# Mutating a minibinder against a Pseudomonas response regulatory domain-containing protein

The starting design was a 79-residue helical minibinder modelled against a response regulatory domain-containing protein from Pseudomonas. It sat with its first and third helices against the target, while its second helix made more limited contact.

Target sequence: MSNKSTRILIADEQHFNRLRIERWLNQLGYYRVAPVPDLEELLALVEYGSEPFDLLIINAAMGHAKLNLLDFCLDNRQLDRVMIYDGQRAQLPAIPASGQHKVQVSHALLPDLASIQRLMPLVDPLRPSVGTVISVR

Starting design: SGFMESLSPMIMKHIEGNPDLTEKEREKLRNMWKEAQEKFDKIENDKGLSEKEKDKKQSKIVNKFVKRFFKILREARDR

Computed backbone of the complex, before any changes:
């Protein structure tokens, strides 16, 4: 059973993308999911929220030339882990070694269920999804 | 510029509508926002900078402002 307190943000301008990602997270047992459609709402939720988020899944296209998305993600103690999907080749700089535990980049246009499934043991280590002897029957 | 204008409603909502702030803190935040806008506009109007150079300089101003702005808000909320 996934940790029901795990808090997840999904940032993508396209409603369909947010819906698909949320449905995959729901399928994996994560229901505390907040989809956000724009940068202004993302900033307010991340920076002013009373509790940090365990995971941000964000389309690199949400970035803006006048706000450095990578620095925002790396420097923000309100975010524990970030997956950036960059299928539009926004040309994000290389993630510094010190930040690779926190920020991961996928070059897919949209994350798929398998990629989210591989990420979740890093986000929610008390939920063994790989290497457990417990069957998912 | 359009980007700072797009942020302004959210910034001003917090400055003027946040009950946790003292008036001294509101004035500090108003001044921080004004200074950020002025620095941003100075770079925007600098004909000696390429668009890439403007982007790099302006993003540093914006990221720094956002980080400092919300730190003050969180500190006010949490006291």
């Amino acid at each position: 059973m996934s940790n029901k307190s795990t808090r997840i943000l999904i940032a993508d301008e396209q409603h369909f993308n947010r819906l698909r990602i949320e449905r995959w997270l729901n399928q994996l047992g994560y229901y505390r999911v907040a989809p956000v459609p724009d940068l202004e709402e993302l900033l307010a939720l991340v920076e002013y929220g009373s509790e940090p988020f365990d995971l941000l899944i964000i389309n690199a296209a949400m970035g803006h030339a006048k706000l450095n998305l990578l620095d925002f993600c790396l420097d923000n103690r309100q975010l524990d882990r970030v997956m950036i999907y960059d299928g539009q080749r926004a040309q994000l700089p290389a993630i510094p070694a010190s930040g690779q535990h926190k920020v991961q980049v996928s070059h897919a246009l949209l994350p798929d269920l398998a990629s989210i499934q591989r990420l979740m043991p890093l986000v929610d280590p008390l939920r063994p999804s790989v290497g457990t002897v417990i069957s998912v029957r | 510029s359009g980007f700072m204008e797009s942020l302004s409603p959210m910034i001003m909502k917090h400055i003027e509508g946040n009950p946790d702030l003292t008036e001294k803190e509101r004035e500090k935040l108003r001044n921080m926002w004004k200074e950020a806008q002025e620095k941003f506009d100075k770079i925007e109007n600098d004909k000696g900078l390429s668009e890439k150079e403007k982007d790099k300089k302006q993003s540093k101003i914006v990221n720094k402002f956002v980080k400092r702005f919300f730190k003050i808000l969180r500190e006010a909320r949490d006291r």

At one end of the interface, binder residues F3, F40, D55, Q58, S59 and V62 gathered around K66 in a target loop. Binder M10 rested on the target's helical residues E40 and L43. At the other end, binder H14, N18, F70, L73, R74 and R77 met the target patch around E47 and Y48.

All structures and binding effects were computed with a model rather than measured. Each trial was built on and compared with the working design, the best design up to that point.

## Trial 1: H to L at position 14

Binder H14, in helix 1, lay against target Y48. Replacing it with leucine was predicted to impair binding, and the mutation was dropped. Leucine still reached Y48, which suggested that histidine's flat, polar ring suited the tyrosine better than an aliphatic group did.

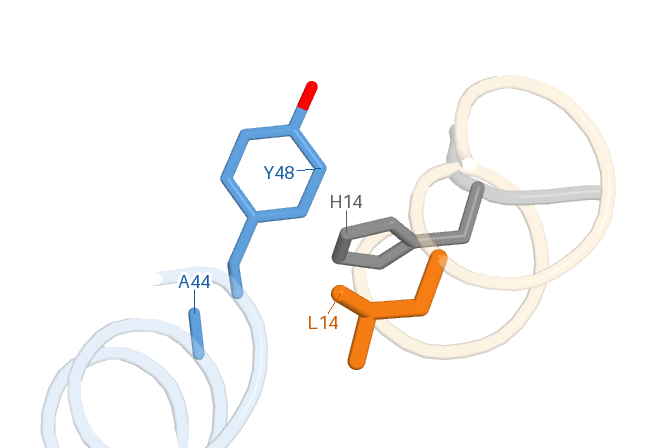
H to L at position 14 is shown near target A44 and Y48, with the old side chain gray, the new one orange and target residues blue. In every panel, a dashed line is a polar contact in that particular model; the text follows the consensus of the predictions, so the two can differ.

## Trial 2: F to R at position 70

Arginine replaced F70, a helix 3 residue that covered target E47 and Y48. The mutation was predicted to impair binding severely and was discarded. No reliable pose emerged. Although arginine can pair with glutamate, this site probably depended on the nonpolar ring.

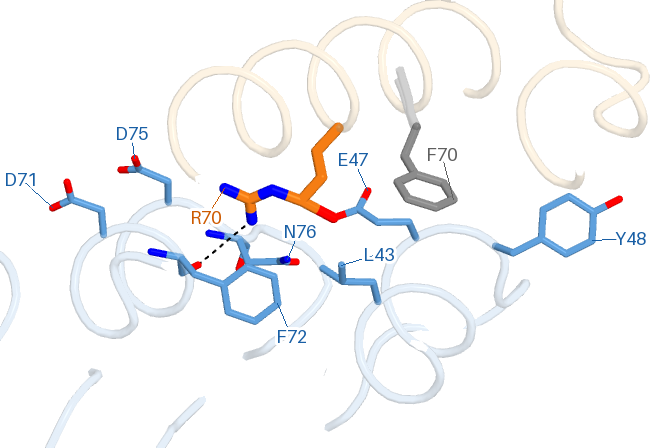
F to R at position 70 is shown with target residues including E47, Y48 and F72.

## Trial 3: N to F at position 18 and F to A at position 40

The binder's loop residue N18 hydrogen-bonded to target Y48, and F40 in helix 2 leaned on target K66. Together, the mutations were predicted to impair binding greatly, and neither was kept. The binder could not be placed with confidence. Losing either the hydrogen bond or the aromatic bulk could have been responsible.

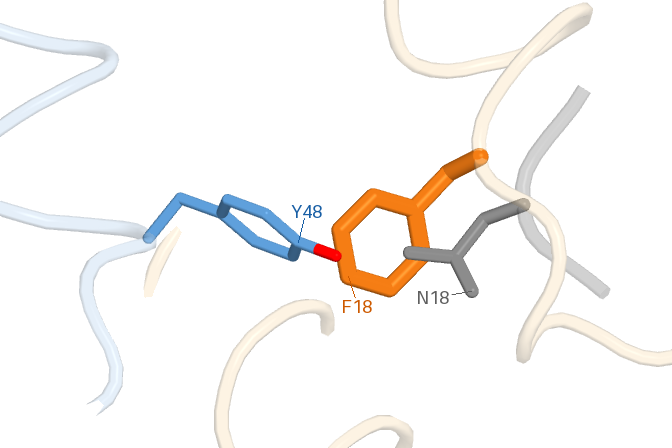
N to F at position 18 is shown beside target Y48.

## Trial 4: F to H at position 3

In helix 1, F3 nestled among target L39, H64 and K66. Histidine here was predicted to impair binding sharply, so F3 stayed. The complex had no dependable arrangement, perhaps because a smaller, more polar ring matched the leucine and the lysine's carbon chain poorly.

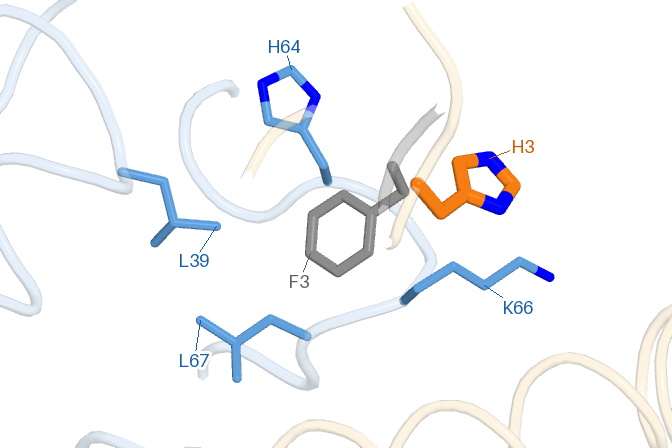
F to H at position 3 is shown among target L39, H64, K66 and L67.

## Trial 5: D to S at position 55

D55, in helix 3, touched target A65 and formed a salt bridge with target K66. Serine was predicted to impair binding and was not adopted. It preserved the A65 contact and hydrogen-bonded to K66, but a neutral hydroxyl apparently could not substitute fully for the negative charge.

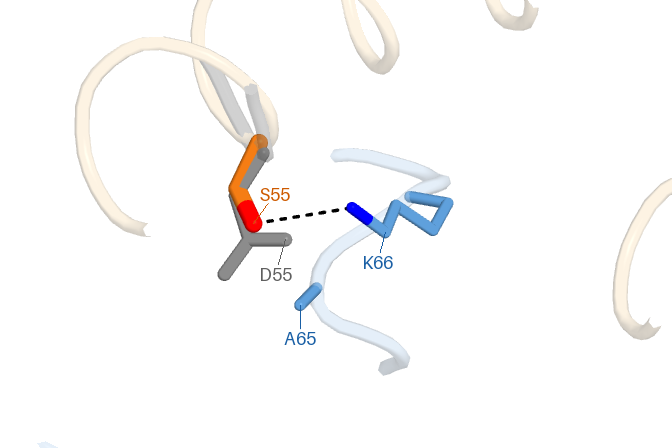
D to S at position 55 is shown with target A65 and K66.

## Trial 6: H to I at position 14

Isoleucine took the place of the helix 1 histidine that rested on target Y48. A large impairment of binding was predicted, and H14 was retained. The pose was uncertain. As with leucine, losing the ring probably mattered, and branching next to the backbone may have made the fit poorer still.

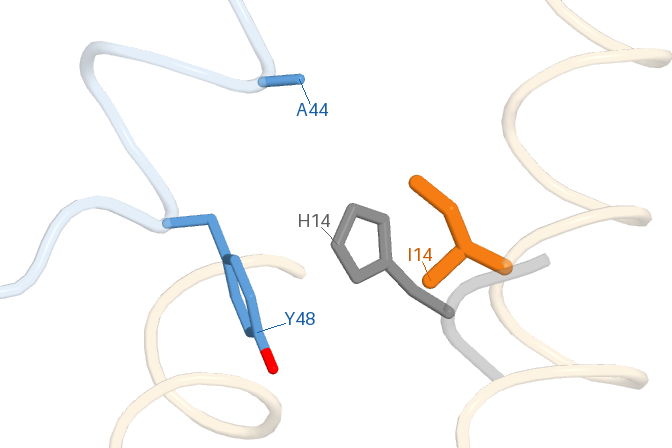
H to I at position 14 is shown near target A44 and Y48.

## Trial 7: R to D at position 77

Near the end of helix 3, R77 lay along target Y48 and hydrogen-bonded to the backbone of target Y48 and G49. Aspartate was predicted to impair binding and was set aside. It made no lasting target contact, consistent with a side chain that was too short and lacked arginine's hydrogen-bond donors.

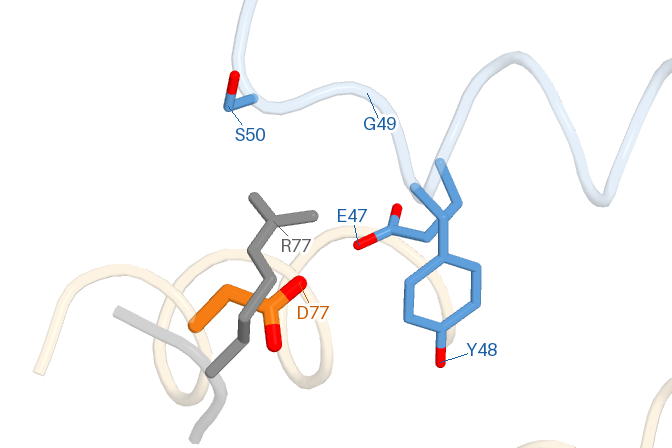
R to D at position 77 is shown with target E47, Y48, G49 and S50.

## Trial 8: E to P at position 44

Binder E44, in helix 2, only grazed target K66. With proline there, binding was predicted to be impaired, and the working design stood. The model gave no trustworthy pose. Proline lacks a backbone amide hydrogen, so a disturbed helix was a likelier cause than the loss of so light a contact.

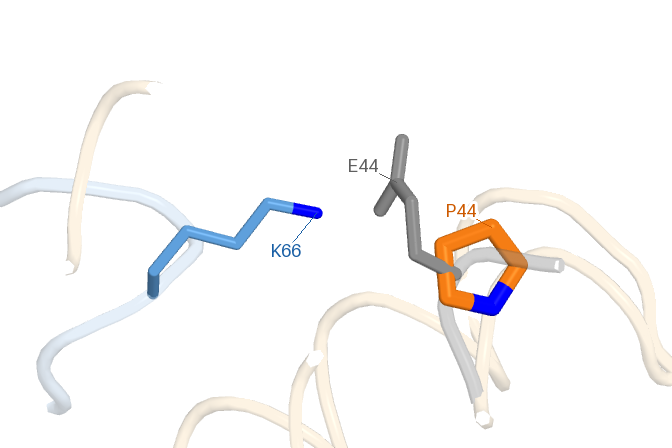
E to P at position 44 is shown beside target K66.

## Trial 9: V to N at position 66

Binder V66, in helix 3, made faint contact with target L43 and E47. Asparagine was predicted to impair binding heavily and was rejected. The binder's placement became unclear. A polar amide may have been costly to bury near the target leucine.

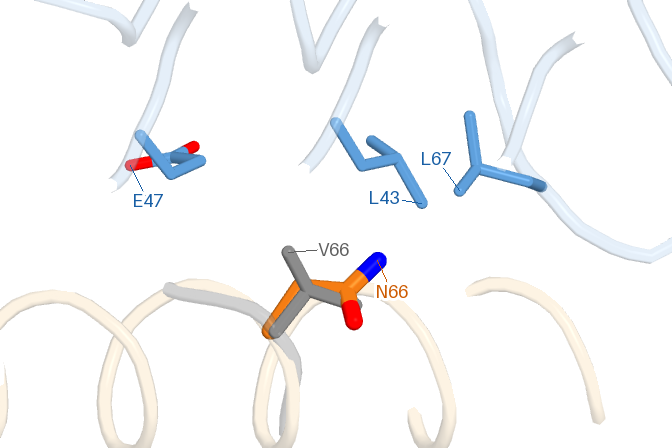
V to N at position 66 is overlaid on the earlier design's pose, near target L43, E47 and L67.

## Trial 10: V to D at position 62

Aspartate replaced V62, which sat in helix 3 against target K66 and L67. This was predicted to impair binding drastically, so valine remained. No convincing pose was found. Despite the nearby lysine, the site probably called for nonpolar packing and penalized a buried charge.

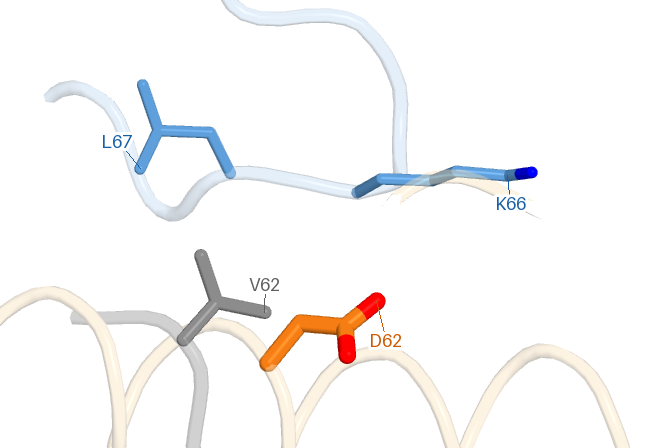
V to D at position 62 is shown against target K66 and L67.

## Trial 11: F to V at position 40 and D to L at position 55

Binder F40 and D55 both engaged target K66, by packing and by a salt bridge respectively, and D55 also met target A65. The pair of mutations was predicted to impair binding severely and was dropped. The complex was left unresolved. Both plausibly removed support around K66, but their effects could not be separated.

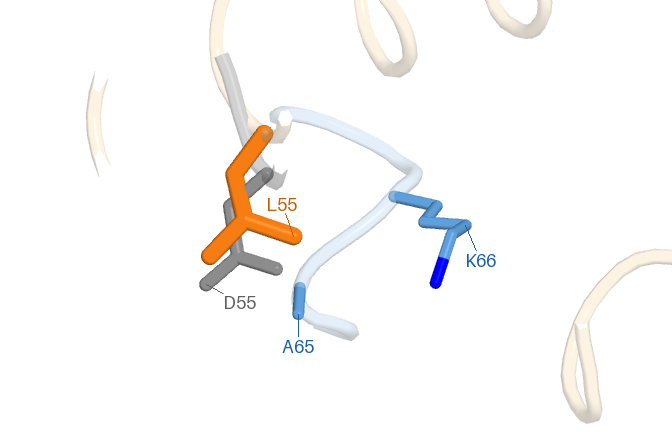
D to L at position 55 is shown with target A65 and K66.

## Trial 12: S to M at position 6 and R to K at position 26

S6 in helix 1 brushed target E40, while R26 in helix 2 had no persistent target contact. The combination was predicted to improve binding, and both mutations entered the working design. M6 lightly touched target L39 and E40, K26 stayed off the interface, and binder M10 gained packing against target A44. Helix 1 may have settled more favorably, although neither mutation was tested alone.

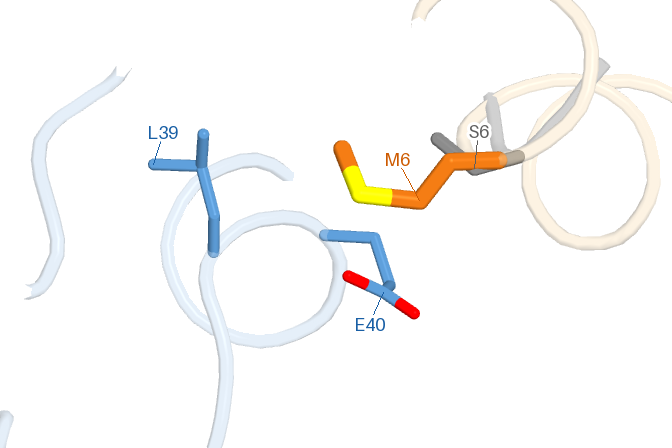
S to M at position 6 is shown near target L39 and E40.

## Trial 13: L to Y at position 7 and F to T at position 70

L7 in helix 1 skimmed target E40 and L43, and binder F70 now covered target A44, E47 and Y48. Mutating both was predicted to impair binding greatly, and neither change was carried forward. No reliable pose remained. Losing the F70 ring would fit trial 2, but the bulkier tyrosine could also have contributed.

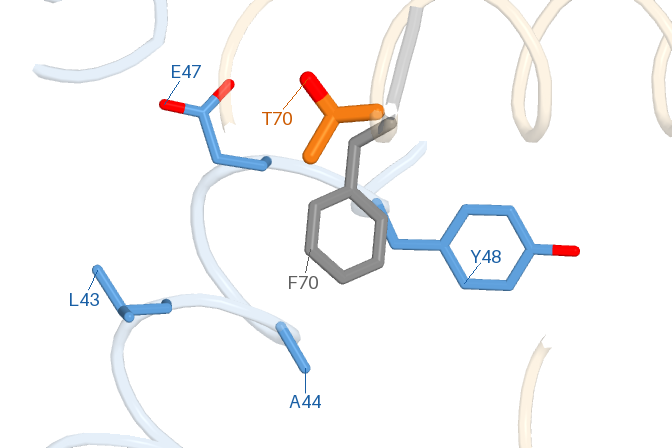
F to T at position 70 is overlaid on the earlier design's pose, with target L43, A44, E47 and Y48.

## Trial 14: V to I at position 66

In the working design, binder V66 rested against target E47. Isoleucine was predicted to improve binding and was kept. It contacted the same glutamate, so no new partner explained the gain. Its extra carbon may have filled the space better while preserving the nonpolar character that asparagine lacked.

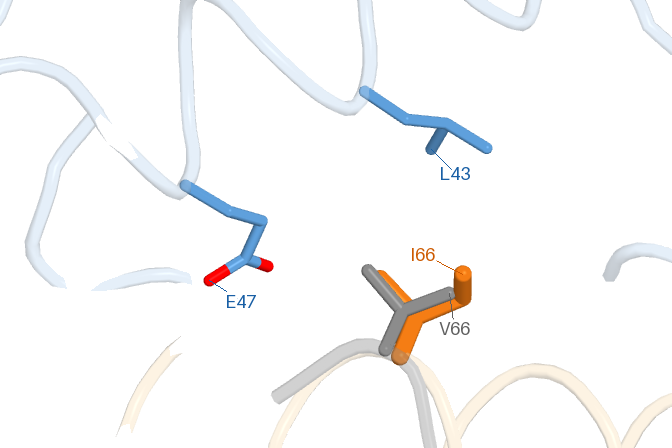
V to I at position 66 is shown with target L43 and E47.

## Trial 15: N to L at position 63

N63, in helix 3, hydrogen-bonded to the backbone of target N68. An improvement in binding was predicted for leucine, which joined the working design. L63 gave up that bond and packed against target L67, D71 and F72. Binder S59 took up a hydrogen bond to the N68 backbone while losing its packing against target K66, and binder F3 reached target L67. The gain probably came from covering a largely hydrophobic patch while a neighbor satisfied the backbone.

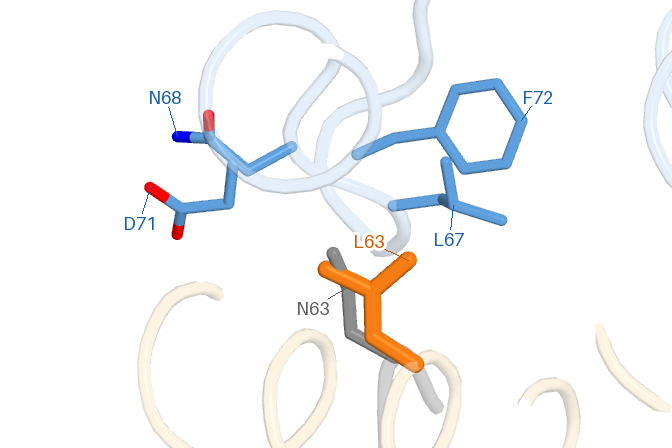
N to L at position 63 is shown among target L67, N68, D71 and F72.

## Trial 16: L to F at position 63

Phenylalanine replaced the new leucine, which touched target L67, D71 and F72. It was predicted to impair binding, so L63 stayed. The ring met target F72 and D75 but no longer L67 or D71. Binder K67 lost its hydrogen bond to the D75 backbone and leaned on target E47. The larger side chain seemed unable to occupy leucine's niche.

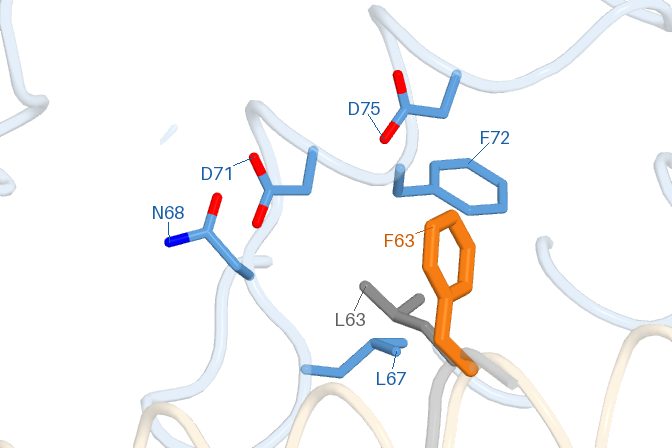
L to F at position 63 is shown with target L67, N68, D71, F72 and D75.

## Trial 17: F to Y at position 3 and F to R at position 70

Binder F3 contacted target L39, H64, K66 and L67, and binder F70 lay over target A44, E47 and Y48. The double mutation was predicted to impair binding sharply and was discarded. Its pose was uncertain. Arginine alone had been similarly damaging in trial 2, so the tyrosine's effect remained unknown.

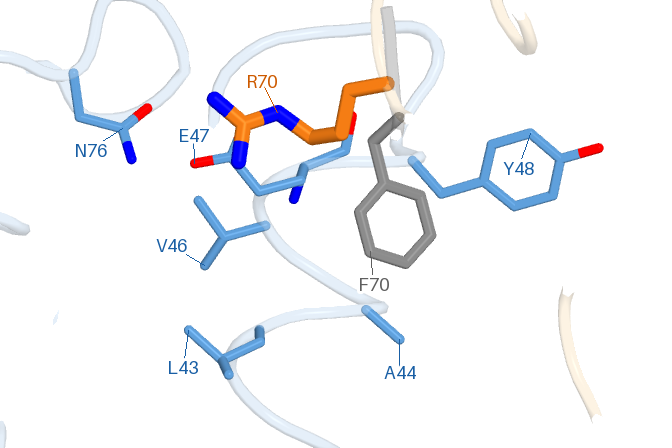
F to R at position 70 is overlaid on the earlier design's pose, near target residues including A44, E47 and Y48.

## Trial 18: E to L at position 44

By this stage, binder E44 formed a salt bridge with target K66. Leucine was predicted to leave binding essentially unchanged, and glutamate was retained. L44 made no consistent target contact. The bridge appeared dispensable, perhaps because binder D55 also paired with K66, which supported a backbone explanation for the proline result.

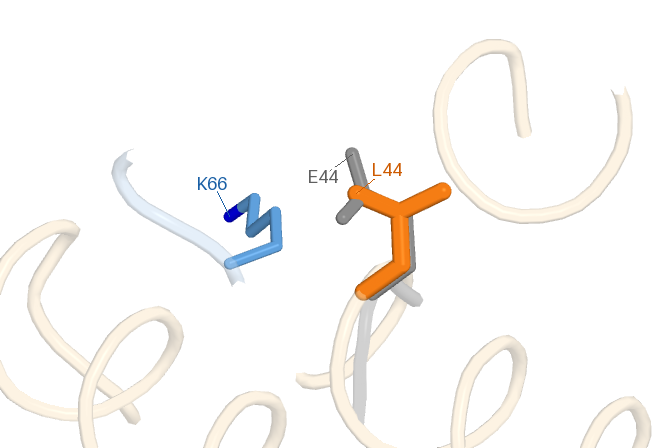
E to L at position 44 is shown beside target K66.

## Trial 19: M to W at position 6

Binder M6 made only glancing contact with target L39 and E40. Tryptophan was predicted to impair binding and was not kept. It pressed more closely on both residues, while binder M10 shifted from target A44 to L43 and binder S59 regained target K66. However, binder F3 lost target L39, and binder I66 lost target L43. The bulky ring probably gained its contacts at the expense of the surrounding fit.

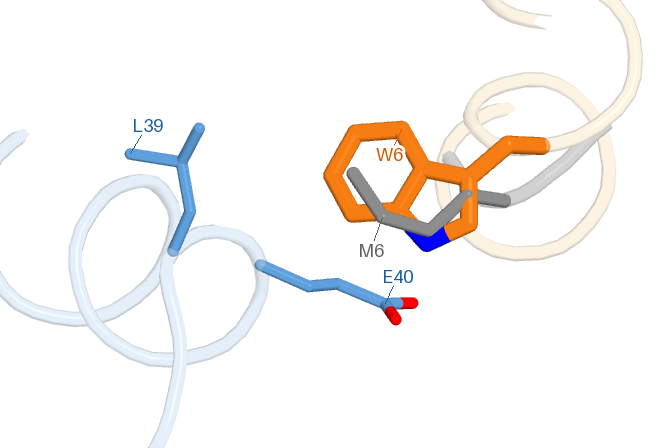
M to W at position 6 is shown near target L39 and E40.

## The final design and the target's preferences

The best design came from trial 15. It carried S to M at position 6, R to K at position 26, N to L at position 63 and V to I at position 66. Together these were predicted to improve binding greatly over the start, and the interface was modelled with confidence.

Final design: SGFMEMLSPMIMKHIEGNPDLTEKEKEKLRNMWKEAQEKFDKIENDKGLSEKEKDKKQSKIVLKFIKRFFKILREARDR

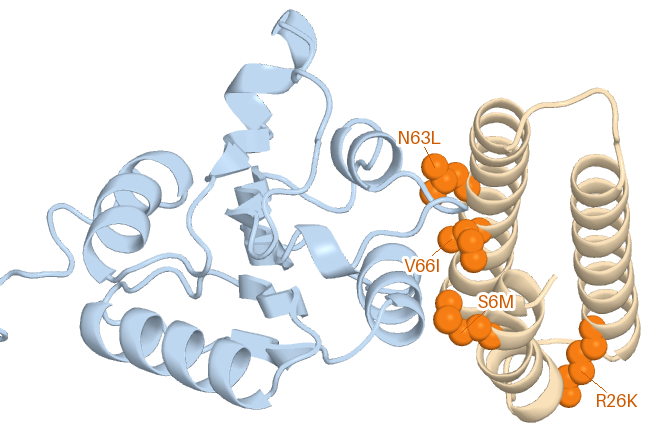
The final complex is shown with the target pale blue, the binder pale orange and side chains that differ from the start as orange spheres.

The predictions favored a binder with a closely fitted nonpolar face: phenylalanine at position 3 by target L39 and H64, valine at 62 and leucine at 63 by target L67, isoleucine at 66 by target L43 and E47, and phenylalanine at 70 over target A44, E47 and Y48. Around this face, they favored aspartate at 55 to pair with target K66, and histidine at 14 and arginine at 77 against target Y48. Methionine at 6 was preferred to tryptophan, but its gain over serine was seen only alongside lysine at 26. Support for binder F40 likewise came only from paired mutations.

The predictions argued against polar or charged replacements in the nonpolar face, even beside an opposite charge. They also disfavored aliphatic residues at 14, removing the charge at 55, a short acidic residue at 77, proline at 44 and oversized aromatic rings at 6 or 63.